Designing a minibinder against a Knr4/Smi1-like protein

A tyrosine on a loop of the target lies against two helices of the binder, offering its ring for packing and both its hydroxyl and its backbone for hydrogen bonds. The rest of the site mixes aromatic side chains with many acidic ones. The target is a Knr4/Smi1-like domain-containing protein from Gammaproteobacteria, and the binder is a 73-residue minibinder with a short strand and three helices.

Target sequence: MEEFEIKIPSDIQIADAQKKLGFRFPKEYVAFIKSGYDLGDAPLEALEIVDPPSYADIYEALESARKFYDLPAELLPICEDSSDYYCINDKGEVVFWSHNGITDEKWENVAIWRNHIVLEAGE

Starting binder sequence: QAYIDSLNKEKKEIENDPEKQKTYQEAKEVWHIVNTDPNLSDFERHMLRVYVRSLVKEIKMYARQKRKEREAQ

The two are predicted to dock like this:
């Protein structure tokens, strides 16, 4: 499983990722990254800030979401569920983008979203 | 860090399950195809990446569940 292991990016790598992606990361997303993308027992995997690229690479996922699914320019996908995406918006809120558009569900920030996801996995 | 350590140690949980070992080898094989096959369209390459993510998710969820079962004994 070594080729699929999660690695936590450094502060320098996180700063570089913001520049490459064109997004300013909310503090709750930075904390999530530094936790190792901790989704507890949820049947989901986060998109990762990695170099060299991995199967979970956030850069490729953003490009694909925009190209194939018309993801709006202001949304950054942070977690994929079968080509649907949990995304942060320009307010730092989390929304869910599917091929049919954004759903009604919205979470105030990444920490609240993460805790909701973990709670649902335990149900 | 503790979460990362847990995930990186989970490979031990699949070593004794032939079906999950087969799933792991398939994930490695498909990931290799994603990186090396010049004849894939951009969409095909994307779909295979999605597939690799689903296989790895399956393996990690299985390994985590088996570890929890062992710890509960």
């Amino acid at each position: 499983m070594e080729e699929f292991e999660i690695k936590i990016p450094s502060d320098i790598q996180i700063a570089d990722a913001q520049k490459k992606l064109g997004f300013r990361f909310p503090k709750e997303y930075v904390a999530f990254i530094k936790s190792g993308y901790d989704l507890g027992d949820a049947p989901l995997e986060a998109l990762e800030i990695v170099d060299p690229p991995s199967y979970a690479d956030i850069y490729e996922a953003l490009e694909s979401a925009r190209k194939f699914y018309d993801l709006p320019a202001e949304l950054l996908p942070i977690c994929e569920d079968s080509s649907d995406y949990y995304c942060i918006n320009d307010k730092g809120e989390v929304v869910f983008w599917s091929h049919n558009g954004i759903t009604d569900e919205k979470w105030e920030n990444v920490a609240i979203w993460r805790n909701h996801i973990v709670l649902e996995a335990g149900e | 860090q503790a979460y990362i350590d847990s995930l990186n140690k989970e490979k031990k949980e699949i070593e004794n399950d032939p079906e999950k070992q087969k799933t792991y080898q398939e994930a490695k094989e498909v990931w290799h195809i994603v990186n090396t096959d010049p004849n894939l369209s951009d969409f095909e390459r994307h779909m295979l990446r999605v597939y690799v993510r689903s296989l790895v998710k399956e393996i990690k969820m299985y390994a985590r569940q088996k570890r929890k079962e062992r710890e509960a004994q």

All structures and binding effects described here are computed, not measured. Each trial makes one substitution in the template, meaning the best design so far.

1. Could you estimate whether N8A strengthens, weakens or preserves binding to the target? Result: Preserves it, by this estimate. N8, in the binder's first helix, only grazes target E5 and I6, and alanine makes no lasting contact. The amide appears to contribute little, and with nothing gained the template is unchanged.

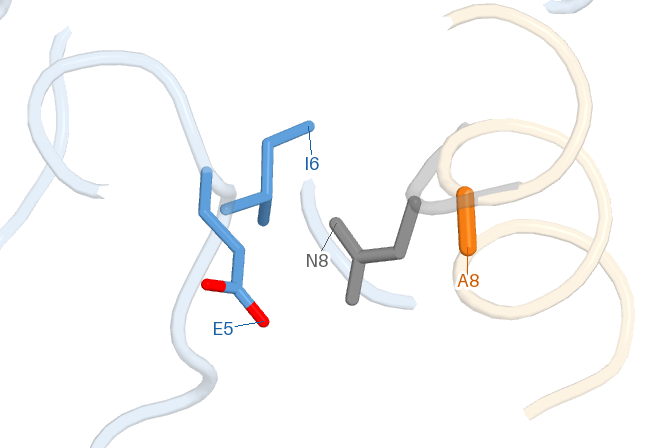
N8A beside target E5 and I6, with the old side chain in gray, the new one in orange and target residues in blue. The close-ups each come from a single predicted structure, whose polar contacts are dashed; only those that persist from model to model count as bonds in the text.

2. With K28L, does the binder become less sticky toward the target? Result: Yes, it is predicted to be less sticky. K28, in the second helix, lies against target E3 and F4 and forms a salt bridge with E3. Leucine keeps only the F4 contact. Lysine probably suits this spot because its hydrocarbon stem can meet the ring while its charged tip pairs with the acid.

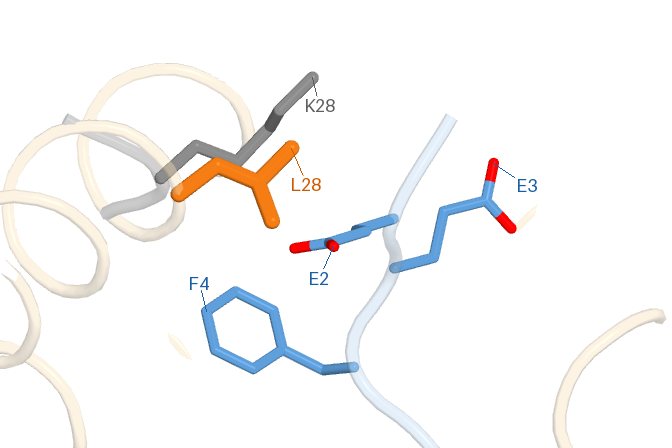
K28L with target E2, E3 and F4.

3. Is the design a worse binder than the template after Y3N? Result: Yes, it is modelled to bind worse. Y3, on the binder's strand, rests against target D38, whereas asparagine meets target I8. Binder I4 also loses contact with target I6, and binder K60 loses its hydrogen bond to the loop tyrosine, target Y55. The large ring may help position the strand.

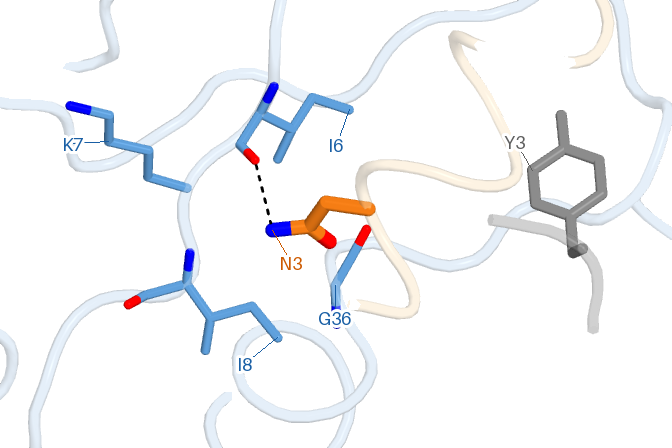
Y3N with target I6, K7, I8 and G36, the old binder laid onto the new pose.

4. Does the H46I variant lose affinity for the target? Result: Yes, a large loss is predicted. H46, in the third helix, nestles against target S64, F68 and Y69 and hydrogen bonds to S64 and Y69. With isoleucine the binder cannot be placed reliably, so there are no new contacts to compare. The likely cause is that a branched hydrocarbon supplies neither the flat shape nor the polar nitrogens of histidine.

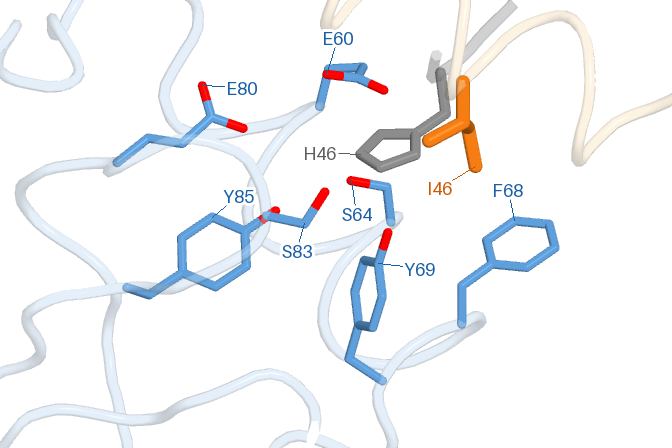
H46I among target residues including S64, F68 and Y69.

5. What is your best estimate: does R64N strengthen, weaken or preserve binding? Result: Preserves it, by this estimate. R64, late in the third helix, touches target D41 and forms a salt bridge with it. Asparagine hydrogen bonds to the same acid, which may be enough to compensate. The template keeps arginine.

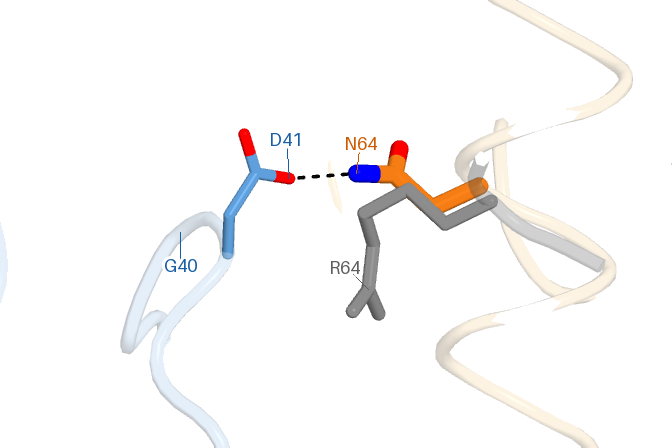
R64N with target G40 and D41.

6. Does R49L make the binder less sticky toward the target? Result: No, it is predicted to become stickier. R49, in the third helix, leans on target E60 without forming a steady salt bridge. Leucine keeps that contact and adds one with target Y55, while binder K57 gains a salt bridge with target D81. A compact nonpolar side chain against the ring plausibly offers more than an unpaired charge. The R49L design becomes the template.

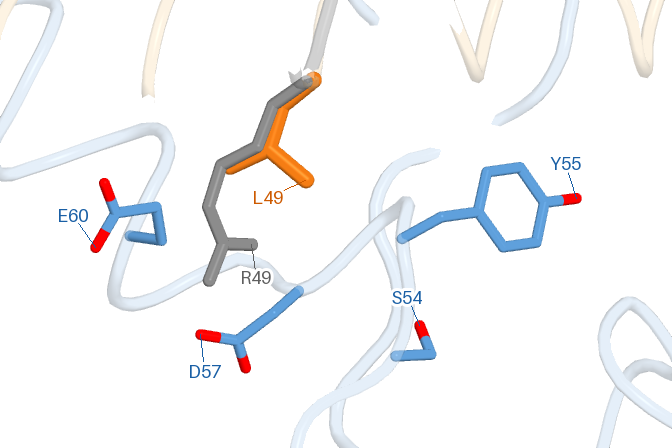
R49L with target S54, Y55, D57 and E60.

7. After K11H, is this a worse binder than the template? Result: No, it is expected to bind about the same. In the template, K11 of the first helix touches target M1 and pairs with target E5. Histidine keeps the M1 contact but drops the salt bridge. Binder N8 picks up contacts with target E5 and the backbone of I6, perhaps offsetting that loss. The substitution is not carried forward.

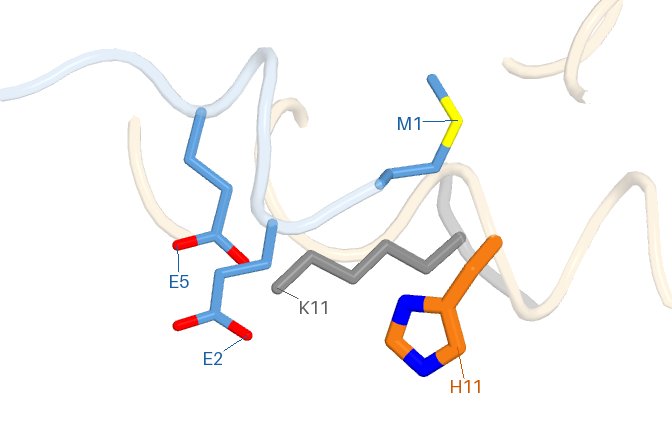
K11H with target M1, E2 and E5.

8. Does the I33R variant lose affinity? Result: No, predicted affinity is preserved. Position 33 is in the second helix, and neither isoleucine nor arginine there makes lasting contact with the target. That probably explains why such a different side chain is tolerated. The template keeps isoleucine.

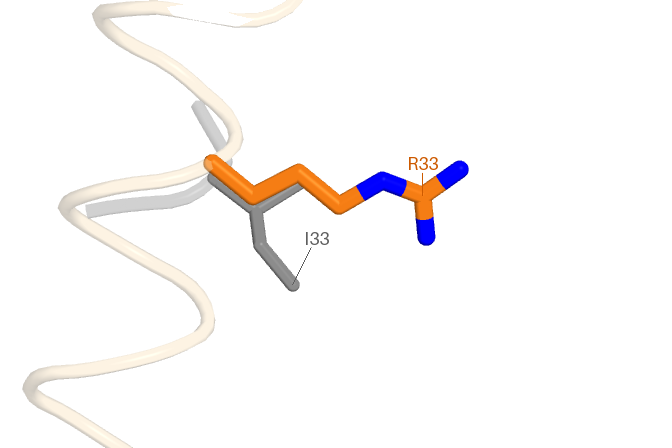
I33R, with no target residue close enough to be drawn.

9. Would you estimate that K57L strengthens, weakens or preserves binding? Result: Preserves it, by this estimate. K57, in the third helix, lies against target P43 and forms a salt bridge with target D81. Leucine gives up the bridge but touches both P43 and L44 of the target. Nonpolar packing seems to replace the charge pair at about equal value, and lysine stays.

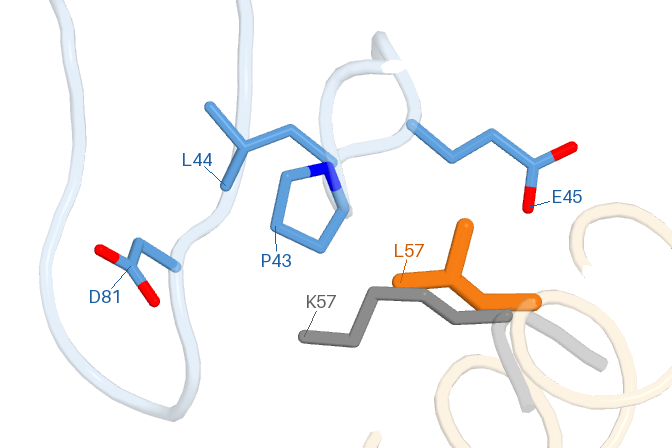
K57L with target P43, L44, E45 and D81.

10. With K57F, does the binder become less sticky? Result: Yes, less sticky in the prediction. Phenylalanine touches target P43 and L44 and lacks the bridge to D81, just as leucine does, so the contacts alone do not explain the difference. The larger, rigid ring may fit this loop less comfortably.

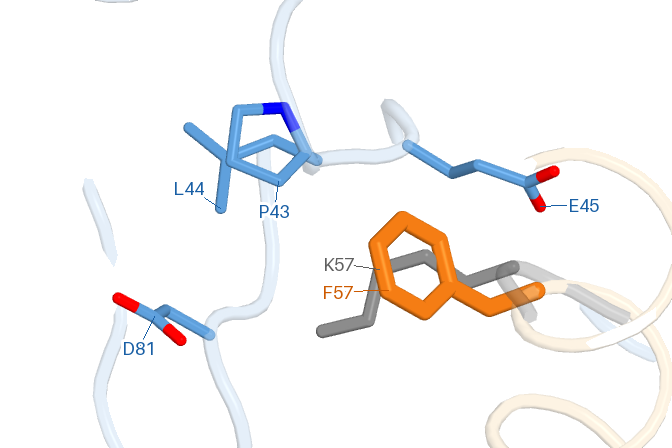
K57F with target P43, L44, E45 and D81.

11. Is the V50N variant a worse binder than the template? Result: Yes, it is computed to bind worse. V50, in the third helix, sits against target S82. Asparagine instead hydrogen bonds to target S83, and binder R53 loses its salt bridge with target E80 while gaining one with E60. The new hydrogen bond apparently does not repay the lost packing and the disturbance to the nearby arginine.

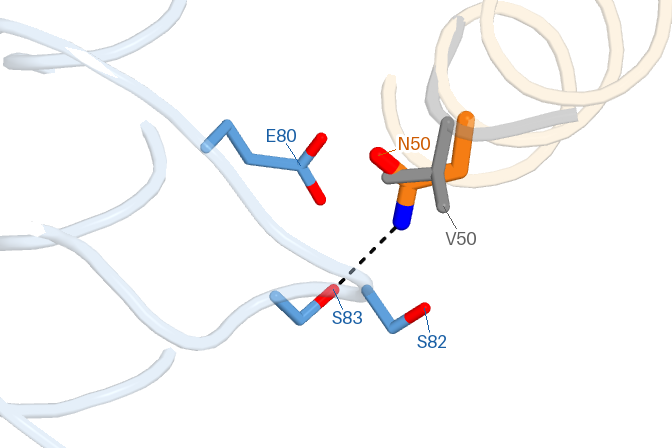
V50N with target E80, S82 and S83.

12. Does R45P cost the binder affinity for the target? Result: Yes, a loss is predicted. R45 only brushes target E60, and proline makes no stable contact, so little direct interaction is at stake. The backbone is the likelier problem: proline lacks an amide hydrogen and may distort the third helix right beside binder H46.

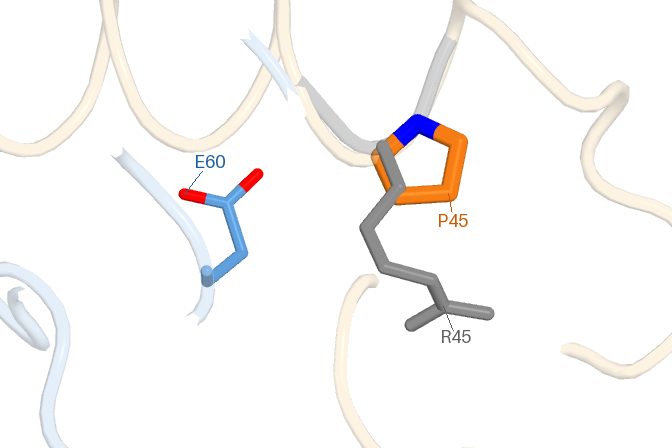
R45P with target E60.

13. Could you estimate whether W31H strengthens, weakens or preserves binding? Result: Weakens it, by this estimate. W31, in the second helix, spreads across target F4, P53, S54 and Y55. Histidine keeps only the Y55 packing, though it adds hydrogen bonds to target E3 and the Y55 backbone. Polar groups must shed water to form such bonds, so these may be worth less than the nonpolar coverage lost.

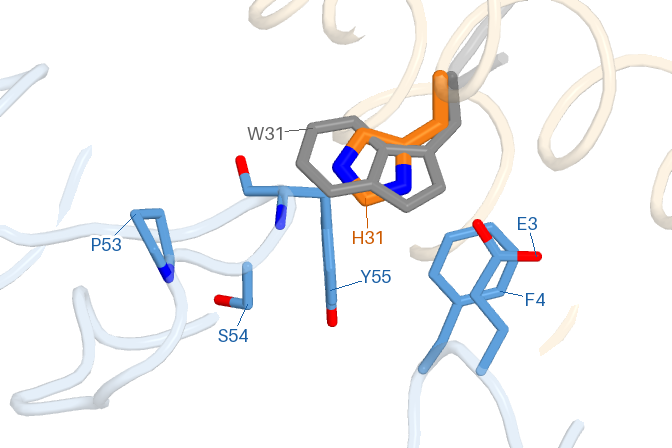
W31H with target E3, F4, P53, S54 and Y55.

14. Is the binder less sticky toward the target with L49P? Result: Yes, it is modelled as less sticky. L49 fits against target Y55 and E60, which proline scarcely reaches, and binder W31 also loses contact with target F4. Proline probably both removes useful packing and strains the third helix. Leucine stays.

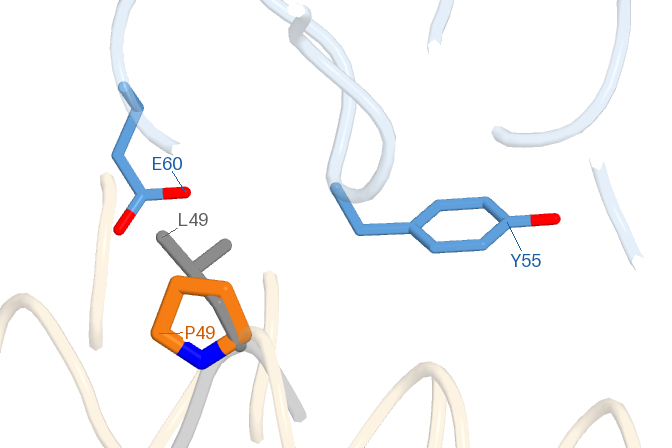
L49P with target Y55 and E60.

15. Does R53W leave a worse binder than the template? Result: Yes, it is predicted to bind far worse. R53, in the third helix, lies against target Y55 and E80, with a hydrogen bond to the Y55 backbone and a salt bridge to E80. No trustworthy arrangement of the complex emerges with tryptophan. Its bulky, neutral ring cannot form the salt bridge and may not fit where the slender arginine does.

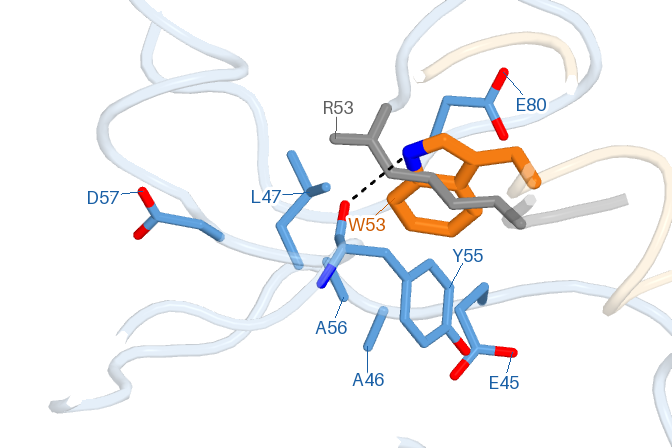
R53W among target residues including E45, Y55, A56 and E80.

16. Does the W31I variant lose affinity for the target? Result: No, computed affinity is preserved. Isoleucine gives up tryptophan's contacts with target P53 and S54, but keeps F4 and Y55 and adds E3. Set beside the histidine trial, this suggests that position 31 needs nonpolar contact with both target rings and need not itself be aromatic. The template keeps tryptophan.

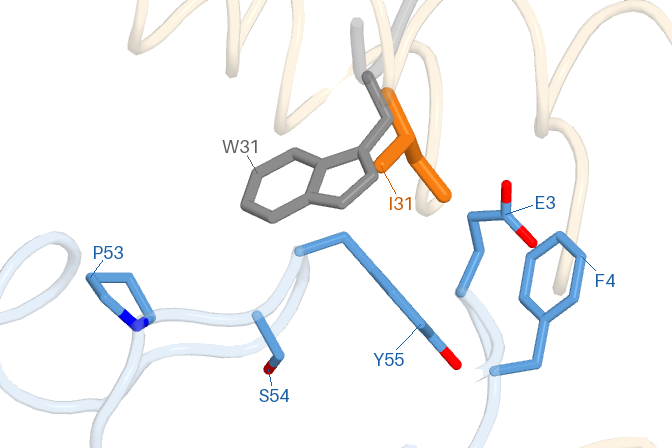
W31I with target E3, F4, P53, S54 and Y55.

17. By your best estimate, does F43Y strengthen, weaken or preserve binding? Result: It is predicted to preserve it. F43, early in the third helix, rests on target F68, and tyrosine does the same. The shared ring seems to do the work, as the added hydroxyl finds no hydrogen-bond partner on the target. Phenylalanine stays.

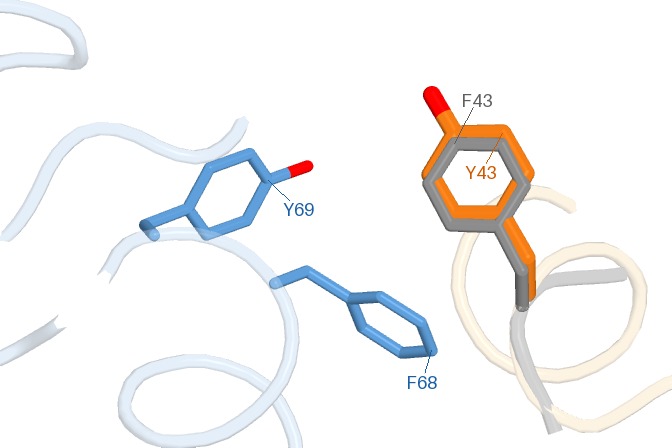
F43Y with target F68 and Y69.

18. With V56L, does the binder become less sticky toward the target? Result: No, it is predicted to become stickier. Valine and leucine at this third-helix position both touch target F4 and Y55, but the longer leucine may fill the space better, and it generally suits a helix more. Binder S6 also gains contact with target F4 and hydrogen bonds to target E45 and Y55, so part of the benefit may be indirect. V56L joins R49L in the template.

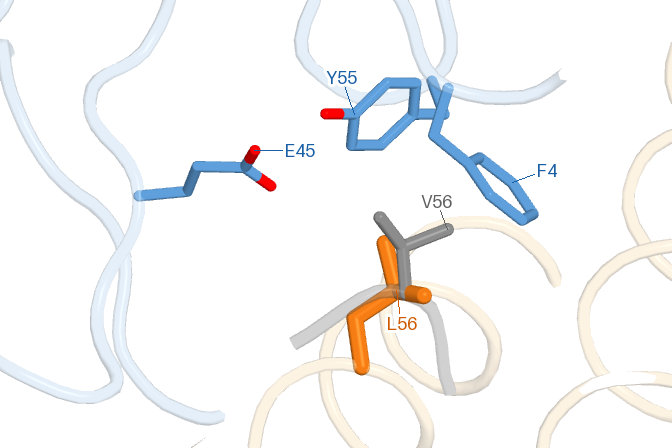
V56L with target F4, E45 and Y55.

19. Is the design a worse binder than the template after K9E? Result: Yes, it is expected to bind far worse. In this template, K9 of the first helix forms a salt bridge with target D41 and a hydrogen bond to the backbone of target G40. Glutamate holds no lasting contact. Backbone hydrogen bonds from binder A2 and I4 to target I8 and I6 also disappear. The reversed charge is probably repelled by the acidic loop, unseating the binder's strand as well.

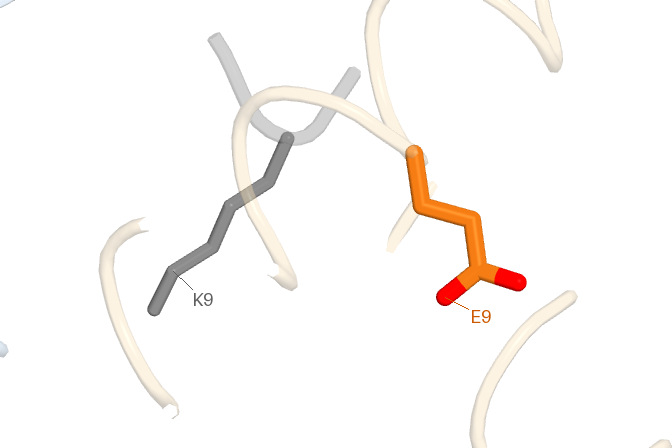
K9E, with the old binder laid onto the new pose and no target residue close enough to be drawn.

The best design overall carries R49L and V56L. It is predicted to bind far better than the starting design, and its interface is modelled with confidence.

Final binder sequence: QAYIDSLNKEKKEIENDPEKQKTYQEAKEVWHIVNTDPNLSDFERHMLLVYVRSLLKEIKMYARQKRKEREAQ

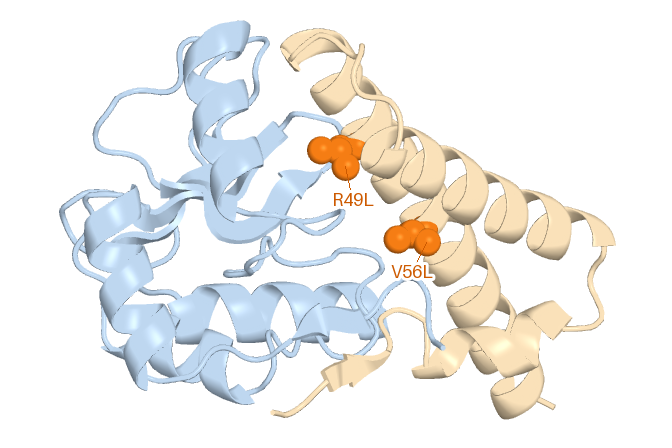
The whole final complex, with the target in pale blue, the binder in pale orange and the side chains changed by R49L and V56L as orange spheres.

The predictions favor a binder that covers target F4 and Y55 with nonpolar side chains: leucine at binder positions 49 and 56, and tryptophan or isoleucine at 31. Around this patch they favor specific polar partners, above all binder H46 beside target S64, F68 and Y69, binder R53 at target E80 and the Y55 backbone, and binder K9 at target G40 and D41. They also favor keeping binder Y3, K28 and V50. There is more freedom at binder position 43, where phenylalanine and tyrosine both serve, at 57, which accepts lysine or leucine, and at 8, 11, 33 and 64, each of which tolerates the one substitution tried.

The predictions argue most strongly against giving up the polar side chains at binder positions 46 and 53 or placing an acid at 9. They also disfavor proline in the third helix, phenylalanine at 57, and trading nonpolar packing for new hydrogen bonds at 31 or 50.